Engineer: The target is small ribosomal subunit protein bS6, from the Terrabacteria group: MCEYELVAIVNPEASDEIVAGKIDGVGQVITGRQGVVDDTRRWGKKRLAYPIKKYTEGHYSLVKFQLEPAYIGELRAMLESDVDVLRYIVVKRSK

The starting nanobody, numbered sequentially, is: QVQLVESGGGVVQAGGSLRLSCAASGSIFSIGLMAWYRQAPGNVRRLVAAINRDGSSTNYEDSVRGRFTISRDNAENTVSLQMNSLKPEDTAIYYCNVMYSEPGSYNYYNSWGQGTQVTVSS

A model of the two together, with the target as the first chain:
């Protein structure tokens, strides 16, 4: 198990329910691969440093989790296939 | 702040059944993912089963698939684990785990129960 943080930026036009569903989906991928979700945070709608797909804002969310490194690619593939995910960053924590 | 109380553990013969229950109480707005983990002596804590917010999706560890059933009752903030066809290998401390939010917040926090011992004798 390694510790990770995900920051995801979601389409600002998505409802709160849609954003919550995407974070739940991340949690299901993590737990389905023997991971643990430690904490999620909704940072809210924030201005982007530069436009992404013409959007100047996005819903920012943070997910702290533990997962075997071998499964990070699967999590990334899920996020990249989601048209409402404008950007994401997954960072491994050094502890 | 949330309290998780597990119940239903105990000693059972191989082939027997147990039902674990975990009730969440305290300052709770909503509960997202709920799960059961187990830890055998000298081993790390591992997922047994997980269930999403509305109960529409479940995950099981391969060794328990078909024998264990996770379920949740959102009106009572309770998650349960029905354990059938128990084997000595199922002997462990079982921990309830939930992601919960407090009123006025969309932040979810992980909380663990104290654990309940399950012992399966041959």

Analyst: All structures and binding outcomes here are computed, not measured.

Engineer: The binder's CDR1 residue Leu33 rests against target Thr31. Is binding predicted to improve with Leu33Tyr?

Analyst: No, it looks far worse. No reliable pose emerges, perhaps because the ring is too bulky against the target's helix.

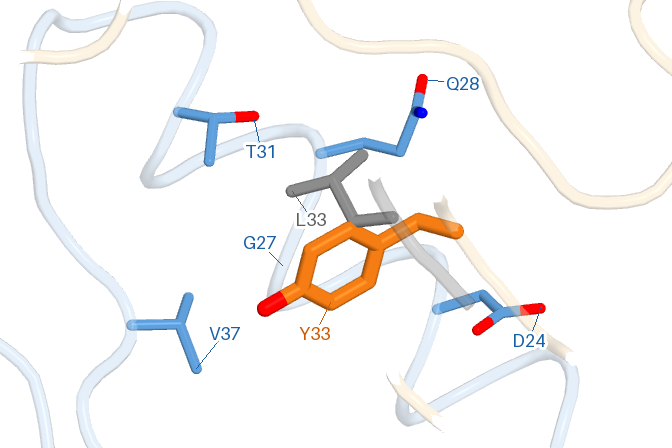
Leu33Tyr near target Gly27 and Thr31, with the old side chain gray, the new orange and target residues blue. These views use one predicted model apiece and draw its polar contacts as dashes; the description keeps to bonds found in a majority of the models.

Engineer: In CDR2, Asn52 touches target Gln28. What is the predicted impact of Asn52Lys?

Analyst: Binding strength falls sharply, and the pose becomes uncertain. A long, charged lysine may not fit where the compact amide sits.

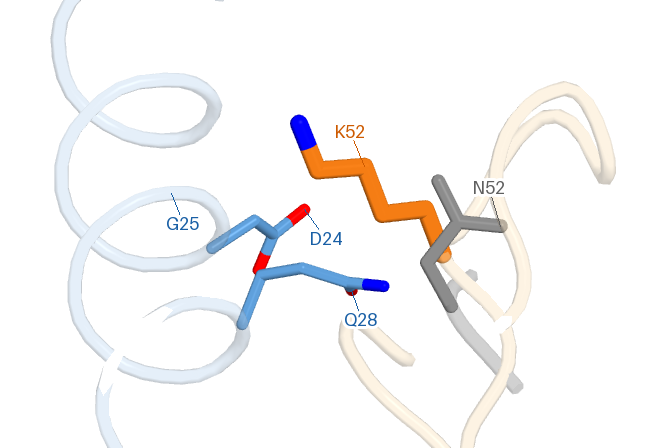
Asn52Lys near target Asp24 and Gln28.

Engineer: In CDR3, Tyr106 contacts target Arg42, while Asn110 hydrogen-bonds to the backbones of target Val37 and Asp38. Do Tyr106Ala and Asn110Ile tighten or loosen binding?

Analyst: They loosen it greatly in the prediction, leaving no dependable pose. Removing the ring or the amide could each weaken the hold on the target's strand.

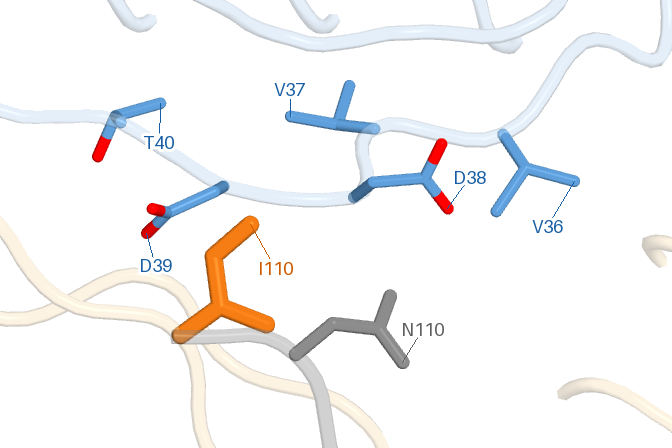
Asn110Ile beside target Val37 and Asp38.

Engineer: CDR2's Arg53 forms a salt bridge with target Asp24, and Asn59 hydrogen-bonds to target Gln28's backbone. Does the nanobody bind better with Arg53Gln and Asn59Thr?

Analyst: No, it is predicted to be far worse, with no settled pose. Glutamine lacks the charge and threonine has less reach, so either may contribute.

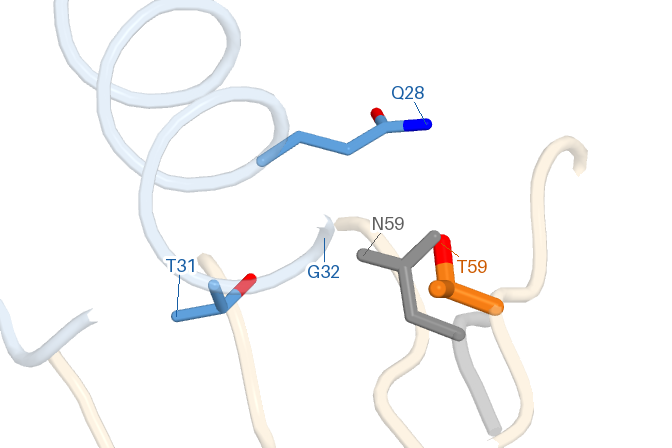
Asn59Thr near target Gln28 and Thr31.

Engineer: CDR1's Ile31 has no consistent contact, and CDR3's Met99 lies against target Val37 and Asp39. How do Ile31Leu and Met99Leu affect binding?

Analyst: Predicted strength increases, making this candidate the baseline. Leu31 still has no regular partner, Leu99 keeps only Val37, and binder Asn59 gains a hydrogen bond to target Gln28. Leucine may suit the hydrophobic valine, but the changes' effects can't be separated.

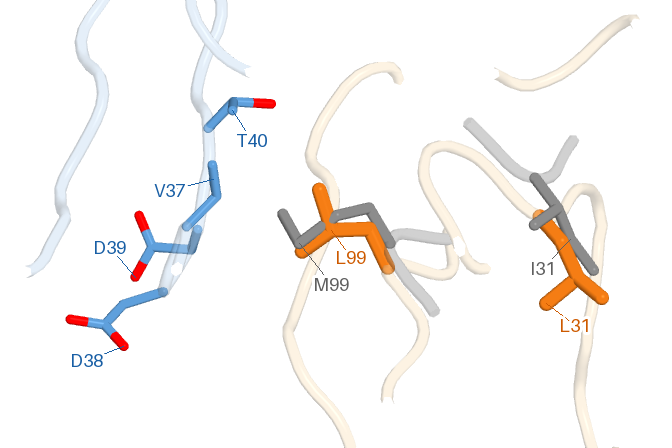
Met99Leu and Ile31Leu, with target Val37 and Asp39.

Engineer: CDR2's Ile51 grazes target Gln28, and CDR3's Tyr108 pairs backbones with target Thr40. With Ile51Glu and Tyr108Glu, is binding tighter or looser?

Analyst: Much looser, the prediction suggests, with no trustworthy pose. Added negative charge may be unwelcome near target Asp38 and Asp39, and replacing Ile51 could disturb the nanobody's own core.

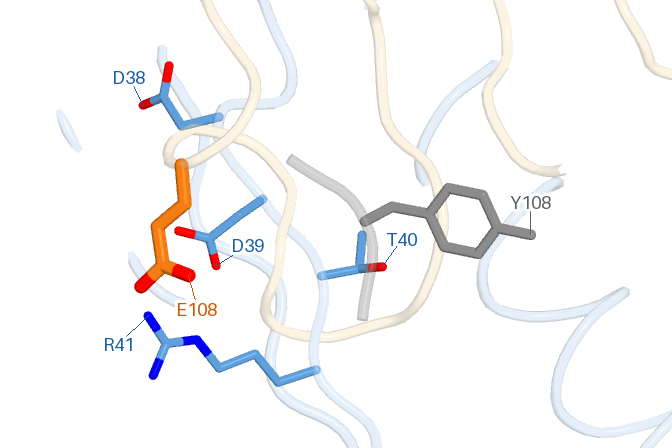
Tyr108Glu laid onto the baseline pose, beside target Asp38 to Arg41.

Engineer: Tyr108's neighbor Asn107 touches target Arg41 and hydrogen-bonds to target Arg42's backbone. Do Asn107Val and Tyr108Phe improve binding?

Analyst: No, predicted binding is worse. Val107 still touches Arg41 and Phe108 keeps the backbone pairing, but the bond to Arg42 disappears. That loss, or the missing tyrosine hydroxyl, may be the cost.

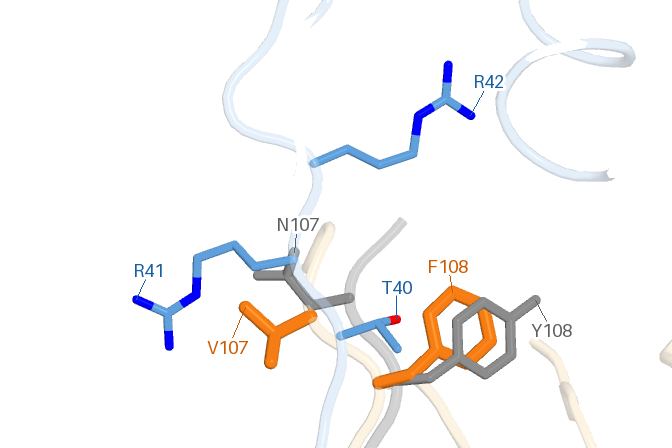
Asn107Val and Tyr108Phe along target Thr40, Arg41 and Arg42.

Engineer: At those same strand contacts, what is the impact of Asn107Leu with Tyr108Phe?

Analyst: Computed strength drops steeply from the baseline, and the pose is unresolved. With Phe108 common to both candidates, leucine appears less tolerated than valine, perhaps because valine favors an extended backbone.

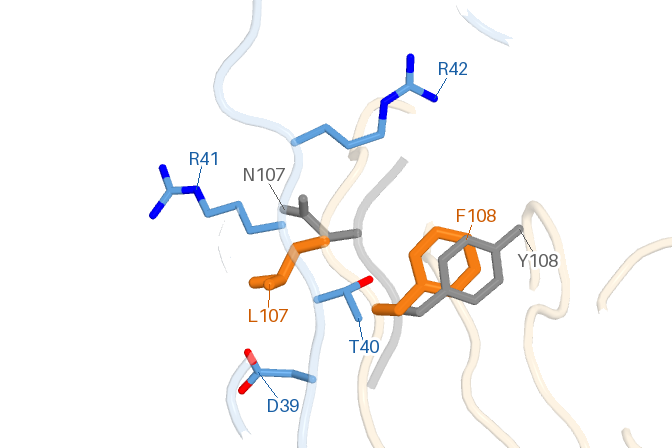
Asn107Leu and Tyr108Phe near target Asp39 to Arg42.

Engineer: Binder Leu33 now touches target Gly27 and Thr31. Does Leu33Val tighten or loosen binding?

Analyst: It loosens it greatly, going by the prediction, and no convincing pose remains. Since both smaller valine and larger tyrosine fare badly, leucine's shape probably matches the hollow at Gly27.

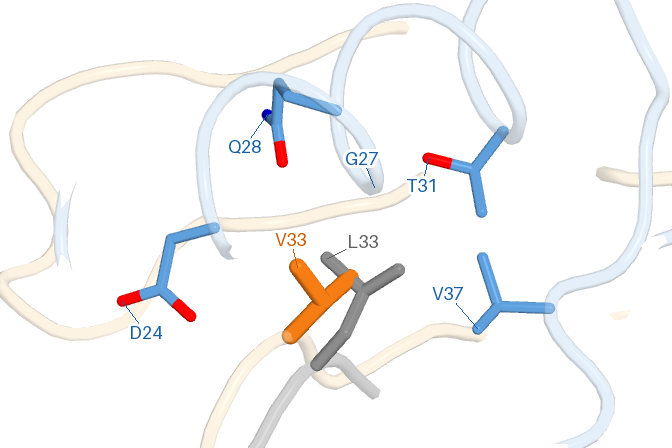
Leu33Val facing target Gly27 and Thr31.

Engineer: CDR2's Ala50 brushes target Gln28 and Thr31, and binder Tyr108 still pairs with target Thr40. Is binding better with Ala50Gly and Tyr108Ile?

Analyst: No, it is modelled as far worse, without a clear pose. Glycine may make the binder's strand too flexible, or isoleucine may be a poor substitute for the ring.

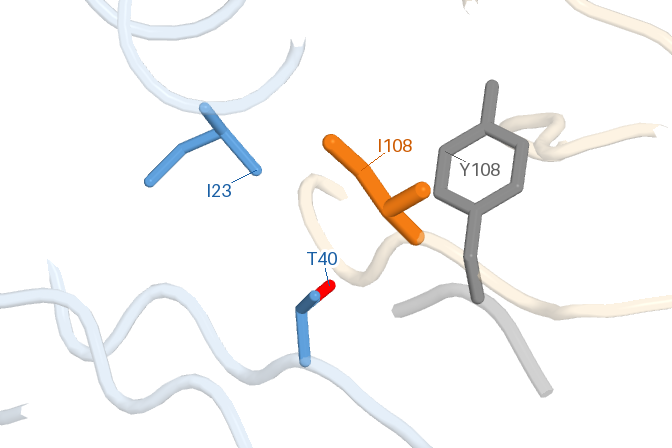
Tyr108Ile near target Ile23 and Thr40.

Engineer: Neither Tyr100 nor Pro103 in CDR3 contacts the target consistently. What do Tyr100Val and Pro103Arg do?

Analyst: Predicted strength increases, and both enter the baseline. Neither new residue finds a lasting partner. Binder Tyr106 gains backbone pairing with target Arg42, while binder Ser57, Asn107 and Asn110 lose hydrogen bonds to target Gln28, Arg42 and Val37, respectively. The contacts don't explain the gain, though the loop may settle differently.

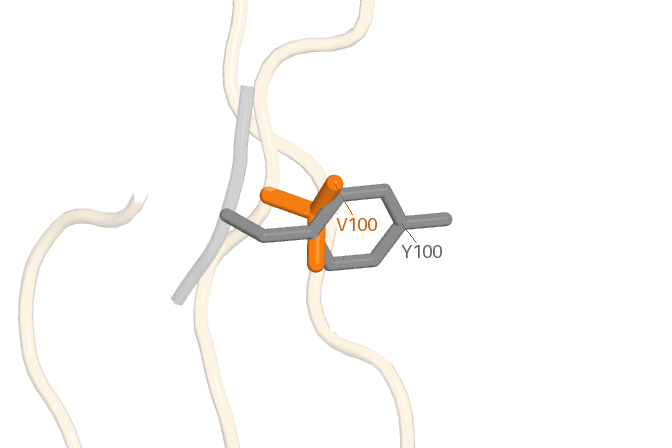
Tyr100Val, with no target residue close enough to draw.

Engineer: CDR1's Phe29 also lacks a regular contact. Does Phe29Tyr tighten or loosen binding?

Analyst: Seemingly neither in the prediction, so the baseline keeps Phe29. Tyr29 makes no lasting contact either, so its hydroxyl presumably has little to add.

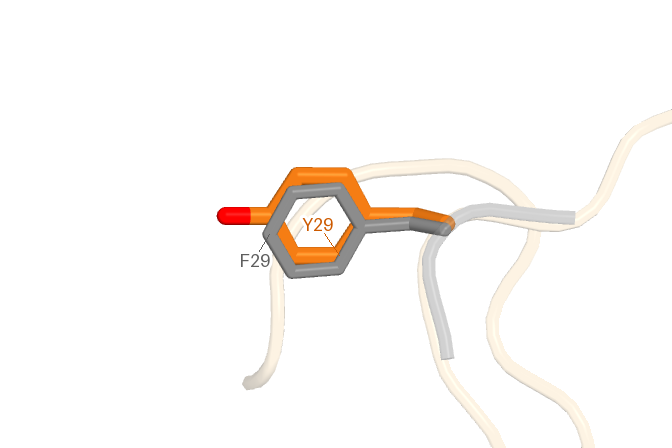
Phe29Tyr, with no target residue close enough to draw.

Engineer: Binder Leu99 sits against target Val37. Does the nanobody bind better with Leu99Tyr?

Analyst: Yes, far better in the prediction, and this becomes the baseline. The pose shifts. Tyr99 lies against target Ala20, Ile23 and Asp24 on the helix and hydrogen-bonds to Ala20's backbone. Tyrosine probably suits this spot by offering a broad packing surface with a polar tip.

Binder Phe29 now reaches target Glu17, and binder Leu33 gains a backbone-mediated hydrogen bond with target Asp24 and packs against Gly27. In exchange, binder Tyr37, Leu47 and Asn59 lose hydrogen bonds to target Gly35, Gln34 and Gln28, respectively.

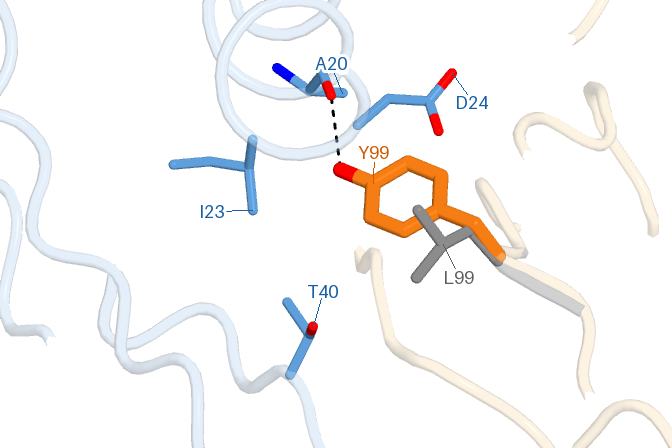
Leu99Tyr with the old binder laid onto the new pose, near target Ala20, Ile23 and Asp24.

Engineer: Besides bonding to Asp24, binder Leu33 now touches target Gly27, Gln28 and Thr31. Binder Tyr108 contacts target Val19, Ala20, Ile23 and Arg42 and hydrogen-bonds to target Ser61. What is the impact of Leu33Asn and Tyr108Phe?

Analyst: Expected strength decreases greatly, and no credible pose is found. Asparagine puts a polar group at a packing site, and phenylalanine lacks the hydroxyl that likely reaches Ser61. Either could matter.

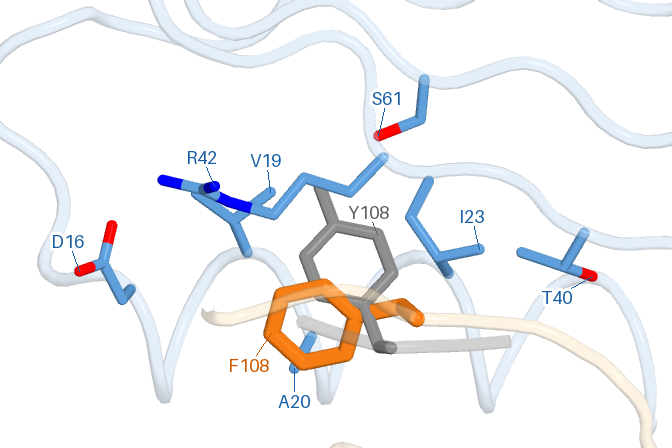
Tyr108Phe laid onto the baseline pose, near target Val19, Ile23, Arg42 and Ser61.

Engineer: Binder Leu33 keeps those helix contacts, and CDR3's Tyr109 only skims target Thr40. Do Leu33Ile and Tyr109Thr tighten or loosen binding?

Analyst: They loosen it considerably, as modelled, with the pose left in doubt. Isoleucine branches nearer the backbone than leucine, which may spoil the fit, but Tyr109 could also be supporting the loop.

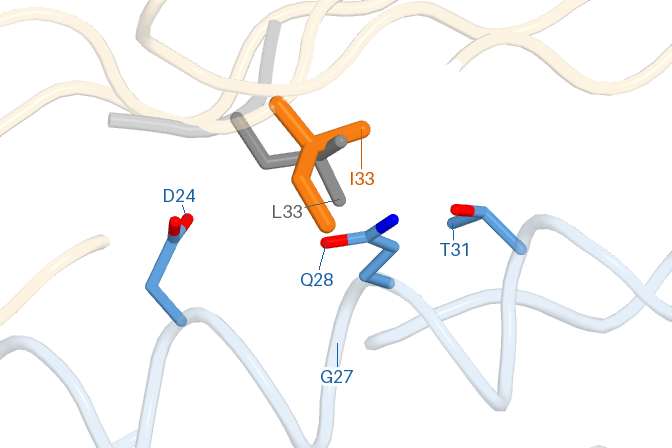
Leu33Ile facing target Asp24, Gly27, Gln28 and Thr31.

Engineer: Binder Tyr99 holds target Ala20, Ile23 and Asp24. Binder Tyr106 touches target Asp16 and has a backbone hydrogen bond with target Arg42. Is binding better with Tyr99Asn and Tyr106Asn?

Analyst: No, it is predicted to be worse. Asn99 leaves the helix and bonds to target Thr40's backbone, while Asn106 bonds to Asp16 and Arg42 and touches target Gly44. Binder Asn59 gains contacts with target Gln28 and Thr31, but binder Phe29, Leu33 and Tyr108 lose target Glu17, Thr31 and Ser61, respectively. The new polar contacts apparently don't make up for the lost aromatic packing.

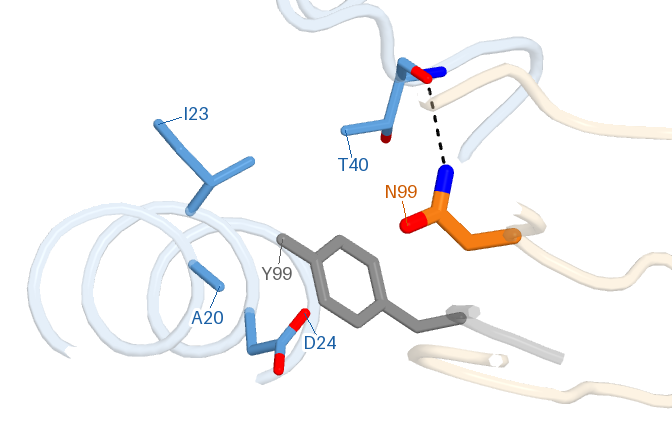
Tyr99Asn near target Ala20, Ile23, Asp24 and Thr40.

Engineer: Which design is best overall?

Analyst: The one carrying Ile31Leu, Met99Tyr, Tyr100Val and Pro103Arg. It is predicted to bind far better than the start, with a confidently modelled interface: QVQLVESGGGVVQAGGSLRLSCAASGSIFSLGLMAWYRQAPGNVRRLVAAINRDGSSTNYEDSVRGRFTISRDNAENTVSLQMNSLKPEDTAIYYCNVYVSERGSYNYYNSWGQGTQVTVSS

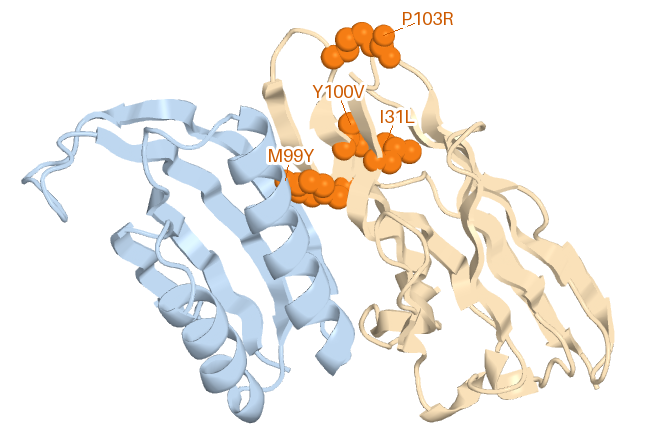
The final complex, with the target pale blue, the binder pale orange and side chains that differ from the start as orange spheres.

Engineer: What does this target want from a binder?

Analyst: The predictions favor covering its helix and neighboring strand together. On the helix, they favor tyrosine at binder position 99 against target Ala20 and Ile23, the clearest single gain, and leucine at 33 against target Gly27 and Thr31. Tyrosine at 108 spans helix and sheet, and every candidate replacing it does worse, though always alongside another change.

The best design also keeps Arg53's positive charge against target Asp24, and hydrogen bonds from binder Asn59, Tyr106 and Asn110 to target Thr31, Arg42 and Thr40. None of these positions is tested alone. Framework residues Tyr37, Leu47, Tyr60 and Trp112, also untested, cover the target's stretch from Thr31 to Asp38.

The predictions argue against resizing Leu33 or placing lysine at 52. More tentatively, they disfavor aliphatic residues at 107 and 110, added acids at 51 and 108, and exchanging the interface tyrosines for small side chains.